User: How can a nanobody grip a helical surface that mixes greasy side chains with charged ones, when burying the first is favorable and stripping water from the second is costly? The target is Antigen 2 from Metakinetoplastina.

Target sequence: MDAPEWTKDAQSIQGAKDYVRQASIVDFYEMICRNIFTHHPANLTEFCLRIVKDIMNGTEITSAADFQPKRIDDNKYMRDMAMCSFLDGWILELLRERPGTHLERMEFHKRYLEGLQSESDTGK

Starting nanobody: EVQLVESGGGLVQPGRSLTLSCAASGFTISGYLMGWYRQAPGKQRELVAAIRGGKASYADSVKGRFTISRDNAKNSIYLQMNSLRPEDTALYYCAAIRLLIDLPVYWGQGTQVTVSS

A model of the two together, with the target as the first chain:
Amino acid sequence: MDAPEWTKDAQSIQGAKDYVRQASIVDFYEMICRNIFTHHPANLTEFCLRIVKDIMNGTEITSAADFQPKRIDDNKYMRDMAMCSFLDGWILELLRERPGTHLERMEFHKRYLEGLQSESDTGK
Amino acid sequence: EVQLVESGGGLVQPGRSLTLSCAASGFTISGYLMGWYRQAPGKQRELVAAIRGGKASYADSVKGRFTISRDNAKNSIYLQMNSLRPEDTALYYCAAIRLLIDLPVYWGQGTQVTVSS
Repeated sequence: MDAPEWTKDAQSIQGAKDYVRQASIVDFYEMICRNIFTHHPANLTEFCLRIVKDIMNGTEITSAADFQPKRIDDNKYMRDMAMCSFLDGWILELLRERPGTHLERMEFHKRYLEGLQSESDTGK
Repeated sequence: EVQLVESGGGLVQPGRSLTLSCAASGFTISGYLMGWYRQAPGKQRELVAAIRGGKASYADSVKGRFTISRDNAKNSIYLQMNSLRPEDTALYYCAAIRLLIDLPVYWGQGTQVTVSS
């Protein structure tokens, strides 16, 4: 079955919801979205990978307070960049592995984004 | 308000067919994993069939007998159930799952399918 394994029954679905609704997960993706909307990067994969690498290296990154009020341009940006599909794929793979610690999660994010970047580099 | 409304359940003899329908309102189904689940007495809800991005998948127990389909214009999904067996007896639920950060999941009220000899 091609549907994600956690969709197999109601209990598994609830477990997936419980995992992604943890503050550490929500806070990370909210920070990612805030930075994307602040900068409107041309390449979501490269941009997010840089953020993850900066966090792992202890480097100061992007201001959390730069998020602008909602604009028509933000909605158009989301559609043009297929931002929802980008995040959906990332979250789907996160749910497959469900890393438990901060270090494990950062290592997961780095591997996932590097995987996407390698596909892009080969002309996909 | 988000709603999923199932219909088409009923009492049928083994070997017969039924088509279940699920109409969605308050959201557009094209961005969701849409699925049919069933719950037999004493068991948890289990996936029967799912459709995402035009690709359908099925539980082994129904493969070849059931077909899930999607009509984006009617904002609905369907489950064609052929060659029904007594073990298909269950309450059938429509579900919509969005792969977003908070993972919204919506369930319908269910429609009963009873297959009796």

Expert: Both shape and charge have to match, and the starting nanobody, our first incumbent or best design so far, has no reliably modelled placement. All structures and outcomes here are computed predictions, unverified by measurement. Substitutions are always in the binder.

User: What is expected of L33V, Y58N and I101T relative to the incumbent?

Expert: Binding is predicted to be impaired. Each binding loop gets a smaller side chain, but neither design docks convincingly, so contacts cannot explain the decline.

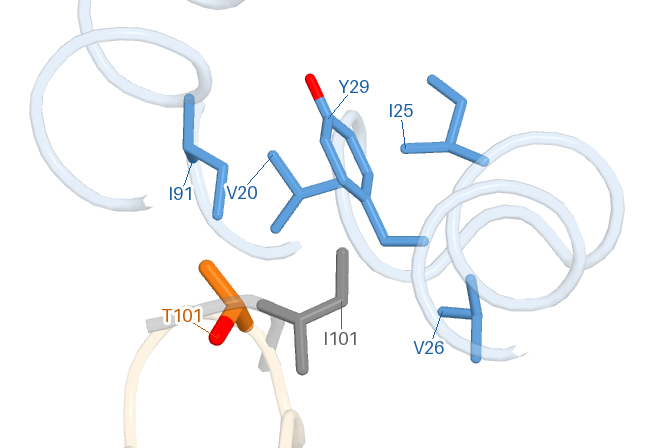
I101T near target V20, V26, Y29 and I91, with the old side chain gray, the new one orange and target residues blue. These views use one predicted model apiece and draw its polar contacts as dashes; a bond that most other predictions lack is treated as absent in the text.

User: L100F: keep or toss?

Expert: Keep; predicted binding improves. The binder now settles into place, with F100 of its third loop, CDR3, against target L87. The larger aromatic ring plausibly buries more nonpolar surface than leucine.

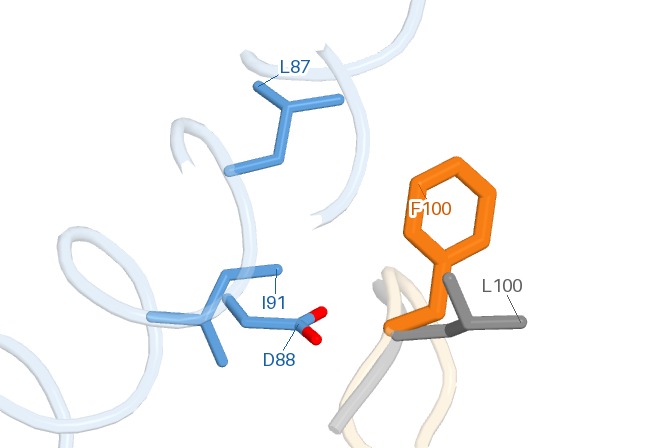
L100F with target L87, D88 and I91.

User: How do L33H, I101T and L103N change affinity?

Expert: They are predicted to lower it sharply. In the incumbent, binder L33 grazes target P4 and T7, I101 meets target V26 and Y29, and L103 nestles among target W6, A16, K17, V20 and L95. With three more polar replacements, placement becomes uncertain. Lost hydrophobic burial is a likely cause, though no substitution is isolated.

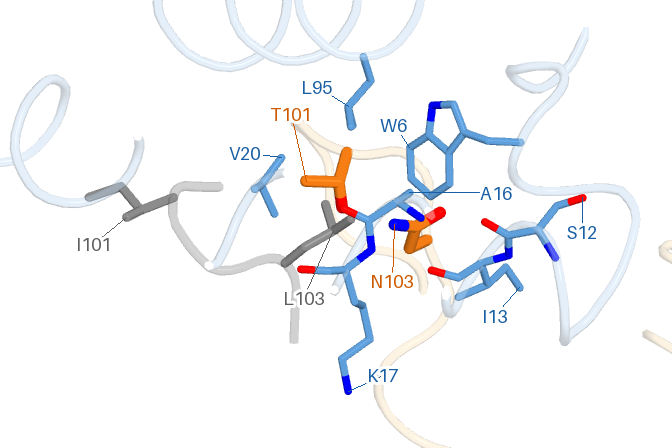
L103N and I101T laid onto the earlier pose, with target W6, A16, K17, V20 and L95.

User: Would L99E make a stronger or weaker candidate?

Expert: Far weaker, the prediction suggests. Binder L99 lies against target W6, D88 and L92, whereas the glutamate design finds no dependable position. A carboxylate here would probably be partly buried and repelled by D88.

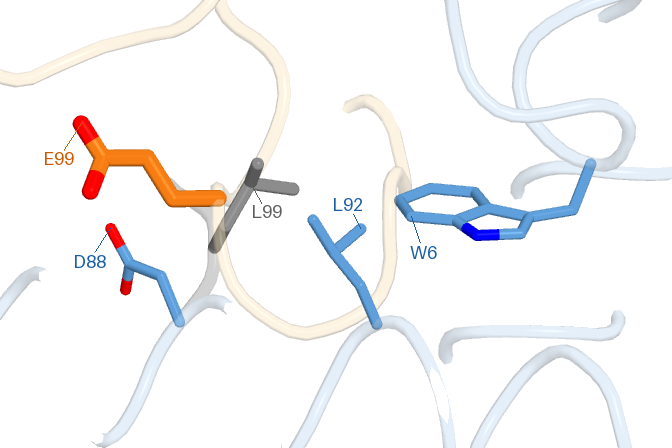
L99E laid onto the earlier pose, with target W6, D88 and L92.

User: Does L99I make this a better binder?

Expert: Yes, a far better one as modelled, and it becomes the incumbent. Isoleucine retains target W6, D88 and L92 and adds I91. It is the same size as leucine, so branching nearer the backbone presumably fits this surface better.

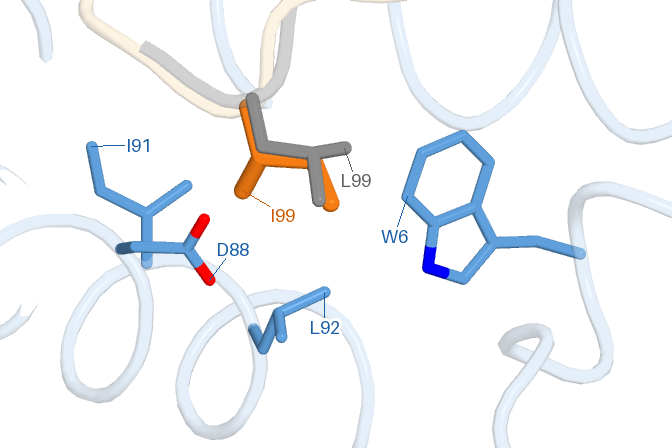
L99I with target W6, D88, I91 and L92.

User: What is the expected outcome of R52Y, A56I and P104E?

Expert: Binding is predicted to improve, so all three carry forward. In CDR2, position 52 trades a salt bridge with target D88 for a hydrogen bond and packing there. Binder positions 56 and 104, previously without steady partners, now brush target M1 and R21 respectively. Binder K55 and S57 also engage target M1 and A3, while I99 leaves target W6. The credit cannot be divided.

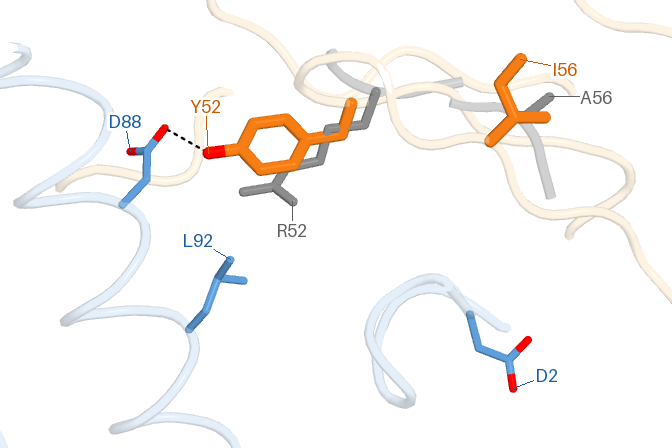
R52Y and A56I with target D2, D88 and L92.

User: Keep or toss A50F, Y52R and I99T?

Expert: Toss; computed binding worsens greatly. No reliable pose remains to replace binder A50's light touch on target A3, Y52's hydrogen bond to target D88, and I99's packing against target D88, I91 and L92. Crowding at 50 or polarity at 99 could contribute.

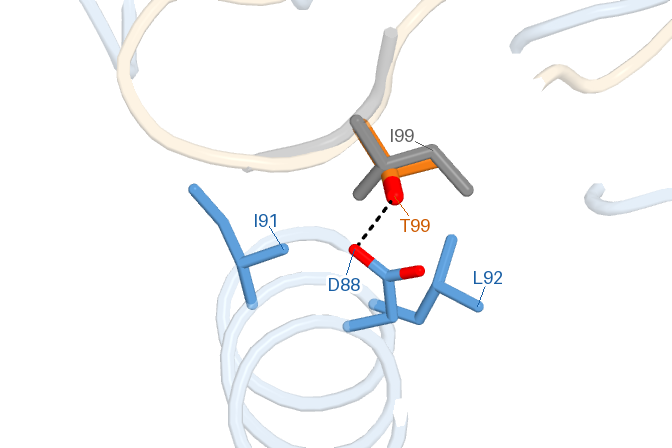
I99T with target D88, I91 and L92.

User: How does I101V change affinity?

Expert: Predicted affinity is about unchanged, so the incumbent stays. Valine rests against target Y29 as isoleucine does, suggesting that the extra carbon adds little.

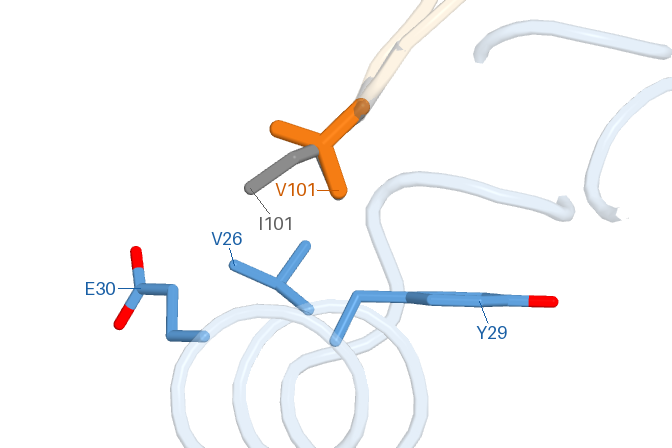
I101V with target V26, Y29 and E30.

User: Would the G31T design be stronger or weaker?

Expert: Neither; it is modelled as equivalent and is not adopted. Either residue at this CDR1 position only skims target D88.

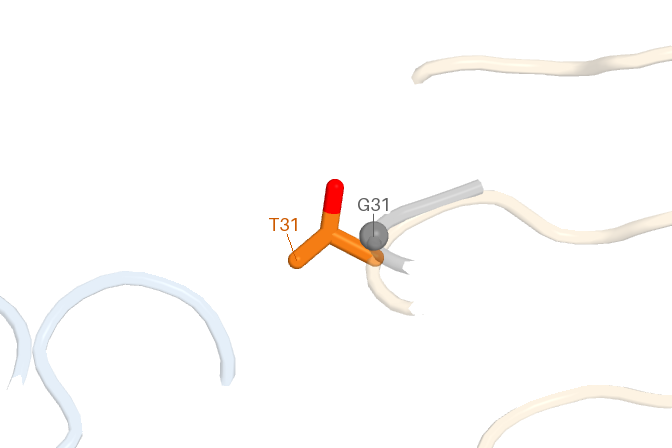
G31T, with no target residue close enough to draw.

User: Does D102W make a better binder?

Expert: No, it is predicted to be much the same, so D102 stays. Tryptophan gives up the salt bridge to target R21, keeps the backbone hydrogen bond, and spreads onto target V20, V26, Y29 and I91. Meanwhile, binder F100 loses target C33 and L87, so gains and losses may cancel.

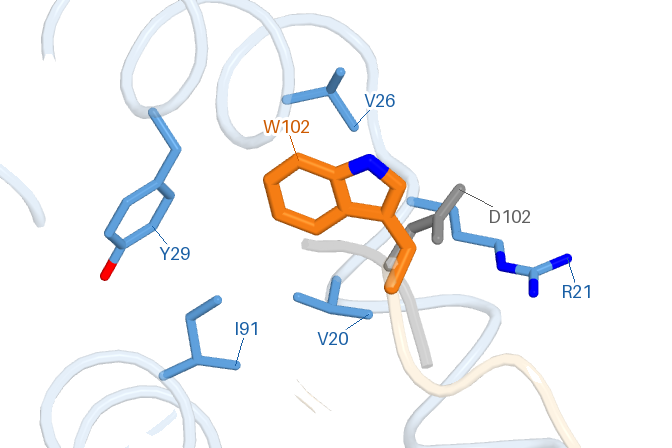
D102W with target V20, R21, V26, Y29 and I91.

User: How are K55R, I101P and V105D expected to compare with the incumbent?

Expert: Predicted binding improves, making this the new incumbent. Binder D105 keeps valine's contact with target K17 and adds a salt bridge. Position 55 exchanges packing against target M1 for a glancing contact with D2, and position 101 leaves target Y29 to graze V20 and I91. The charge pair may help, as may proline stiffening the loop, but neither is tested alone.

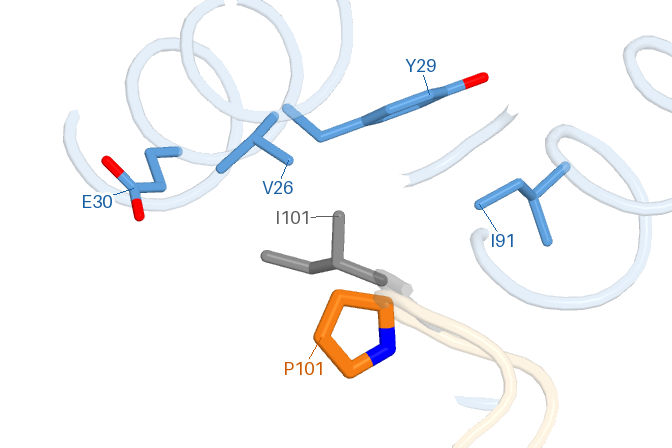
I101P with target V26, Y29, E30 and I91.

User: S57F, F100V and L103W: keep or toss?

Expert: Toss; modelled binding is much worse. Binder F100 spans target Y29, C33, L87, D88 and I91, with a backbone hydrogen bond to D88, while valine retains only Y29 and I91. Binder W103 gains target I13 and V20 but loses L95, and F57 extends from target A3 across M1 to P4. Bulk added elsewhere apparently cannot make up for a disturbed CDR3 fit.

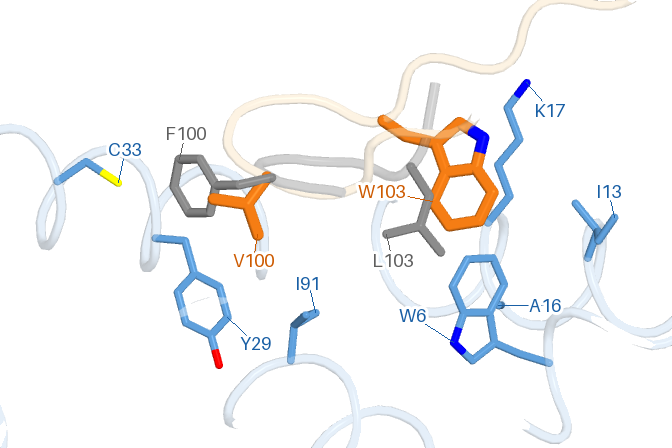
L103W and F100V, with the old binder laid onto the new pose, near target W6, K17, Y29 and I91.

User: What does F100L do to affinity?

Expert: It is expected to lower it greatly. Without the ring reaching from target Y29 to L87, the binder has no trustworthy placement. Hydrophobicity alone seems insufficient here; phenylalanine's size and flat shape probably matter.

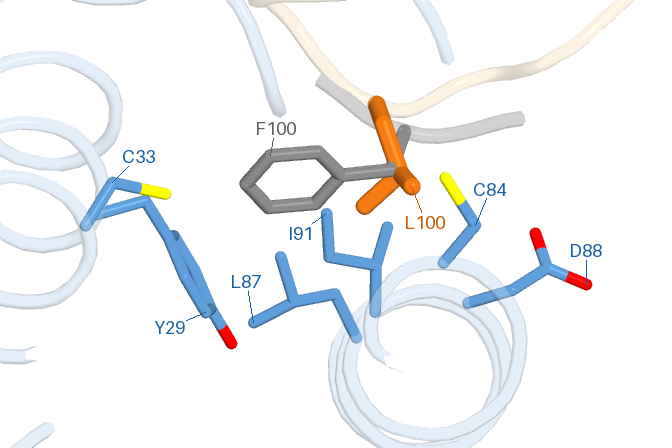
F100L with target Y29, C33, L87, D88 and I91.

User: Would F100N, D102W and L103A give a stronger or weaker candidate?

Expert: Much weaker, by prediction. Binder N100 only skims target K17, D88 and I91, and A103 exchanges leucine's packing for a backbone hydrogen bond to target R21. Binder W102 reaches target V26, Y29 and E30, but the salt bridges to R21 disappear. Vacating both hydrophobic patches probably outweighs the new contacts.

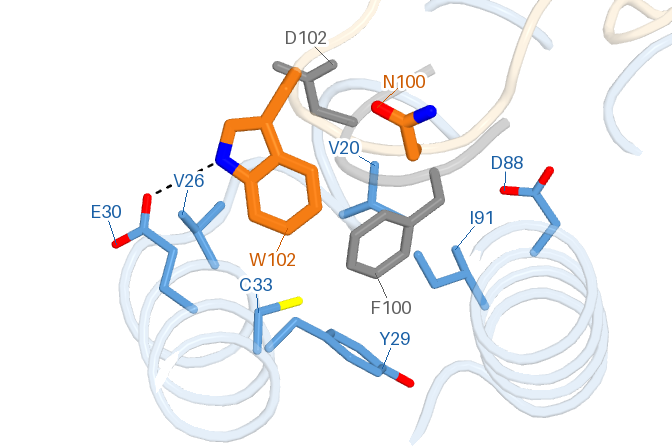
F100N and D102W with target V26, Y29, E30, D88 and I91.

User: Does L103F improve the binder?

Expert: No, predicted binding is far worse. Like tryptophan, phenylalanine picks up target I13 and V20 and loses L95. Binder L33 also leaves target P4 and T7, and Y52 loses its hydrogen bond to target D88, suggesting that accommodating the ring shifts the wider interface.

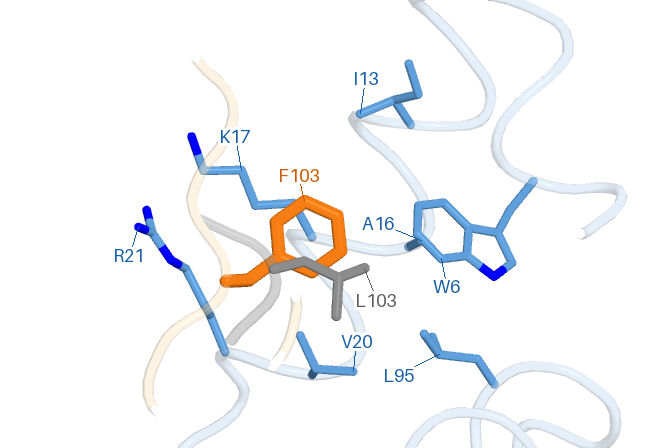
L103F with target W6, I13, A16, K17, V20 and L95.

User: What is expected of D102W on the present incumbent?

Expert: Binding is predicted to be impaired. Tryptophan touches target R21, V26 and E30 but sacrifices the salt bridge. Unlike in its earlier, neutral appearance, it misses target V20, Y29 and I91, which may leave that loss uncompensated.

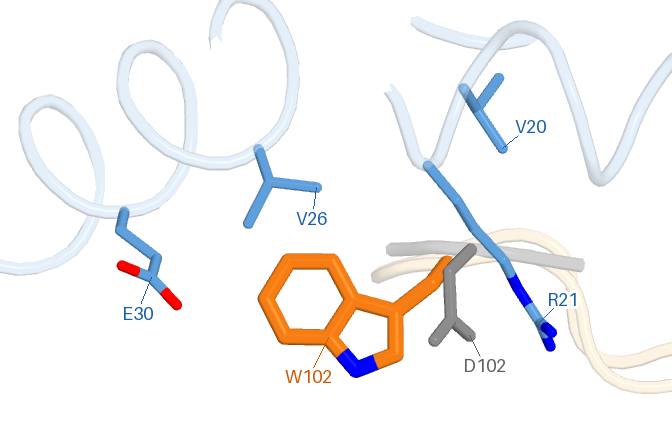
D102W with target V20, R21, V26 and E30.

User: Keep or toss R55K, D102S and E104M?

Expert: Toss; expected binding worsens. Binder K55 regains target M1, but S102 holds target R21 only through a backbone hydrogen bond, and M104 scarcely reaches it. Losing both salt bridges is a plausible cause, though binder F100 also slips off target Y29.

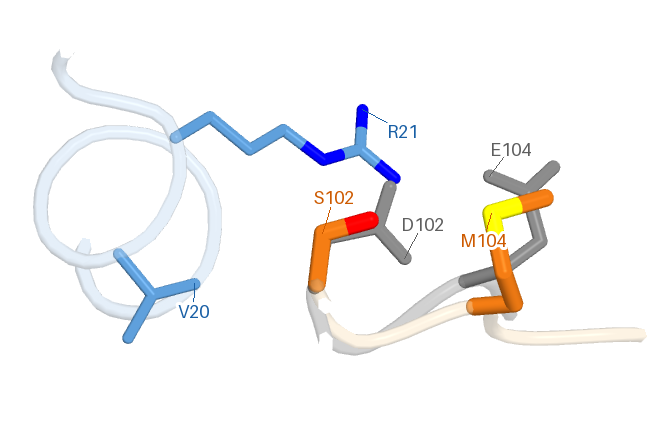
D102S and E104M with target V20 and R21.

User: Which design is best overall?

Expert: The incumbent carrying R52Y, K55R, A56I, L99I, L100F, I101P, P104E and V105D. It is predicted to bind far better than the start, with a confidently modelled interface.

Final sequence: EVQLVESGGGLVQPGRSLTLSCAASGFTISGYLMGWYRQAPGKQRELVAAIYGGRISYADSVKGRFTISRDNAKNSIYLQMNSLRPEDTALYYCAAIRIFPDLEDYWGQGTQVTVSS

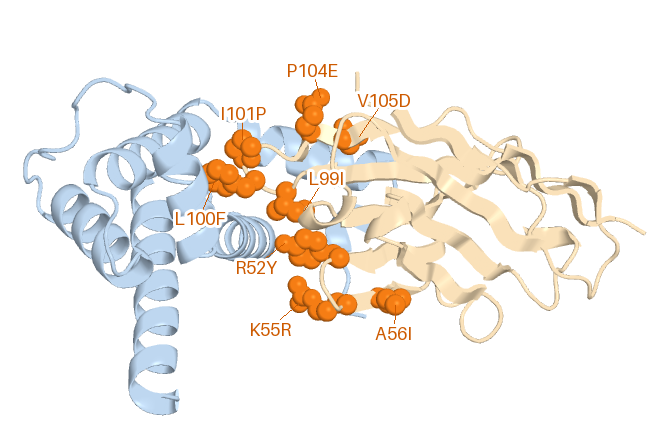
The final complex, with the target pale blue, the binder pale orange and side chains that differ from the start as orange spheres.

User: What does this target want from a binder?

Expert: The predictions favor a precisely shaped hydrophobic CDR3: isoleucine at 99 against target W6 and L92, phenylalanine at 100 among target Y29, C33, L87 and I91, and leucine at 103 against target W6, A16 and L95.

Around that core, they favor acidic binder residues, with D102 and E104 pairing with target R21 and D105 with target K17, plus a hydrogen bond from binder Y52 to target D88. Most of that evidence comes from grouped substitutions. Binder framework residues Y37, L47 and W107 add contacts around target T7, K8 and I13, while binder positions 31 and 101 tolerate some change.

The predictions argue against polar residues in the hydrophobic core, a smaller side chain at 100, aromatic bulk at 103, and removing salt bridges without compensating packing.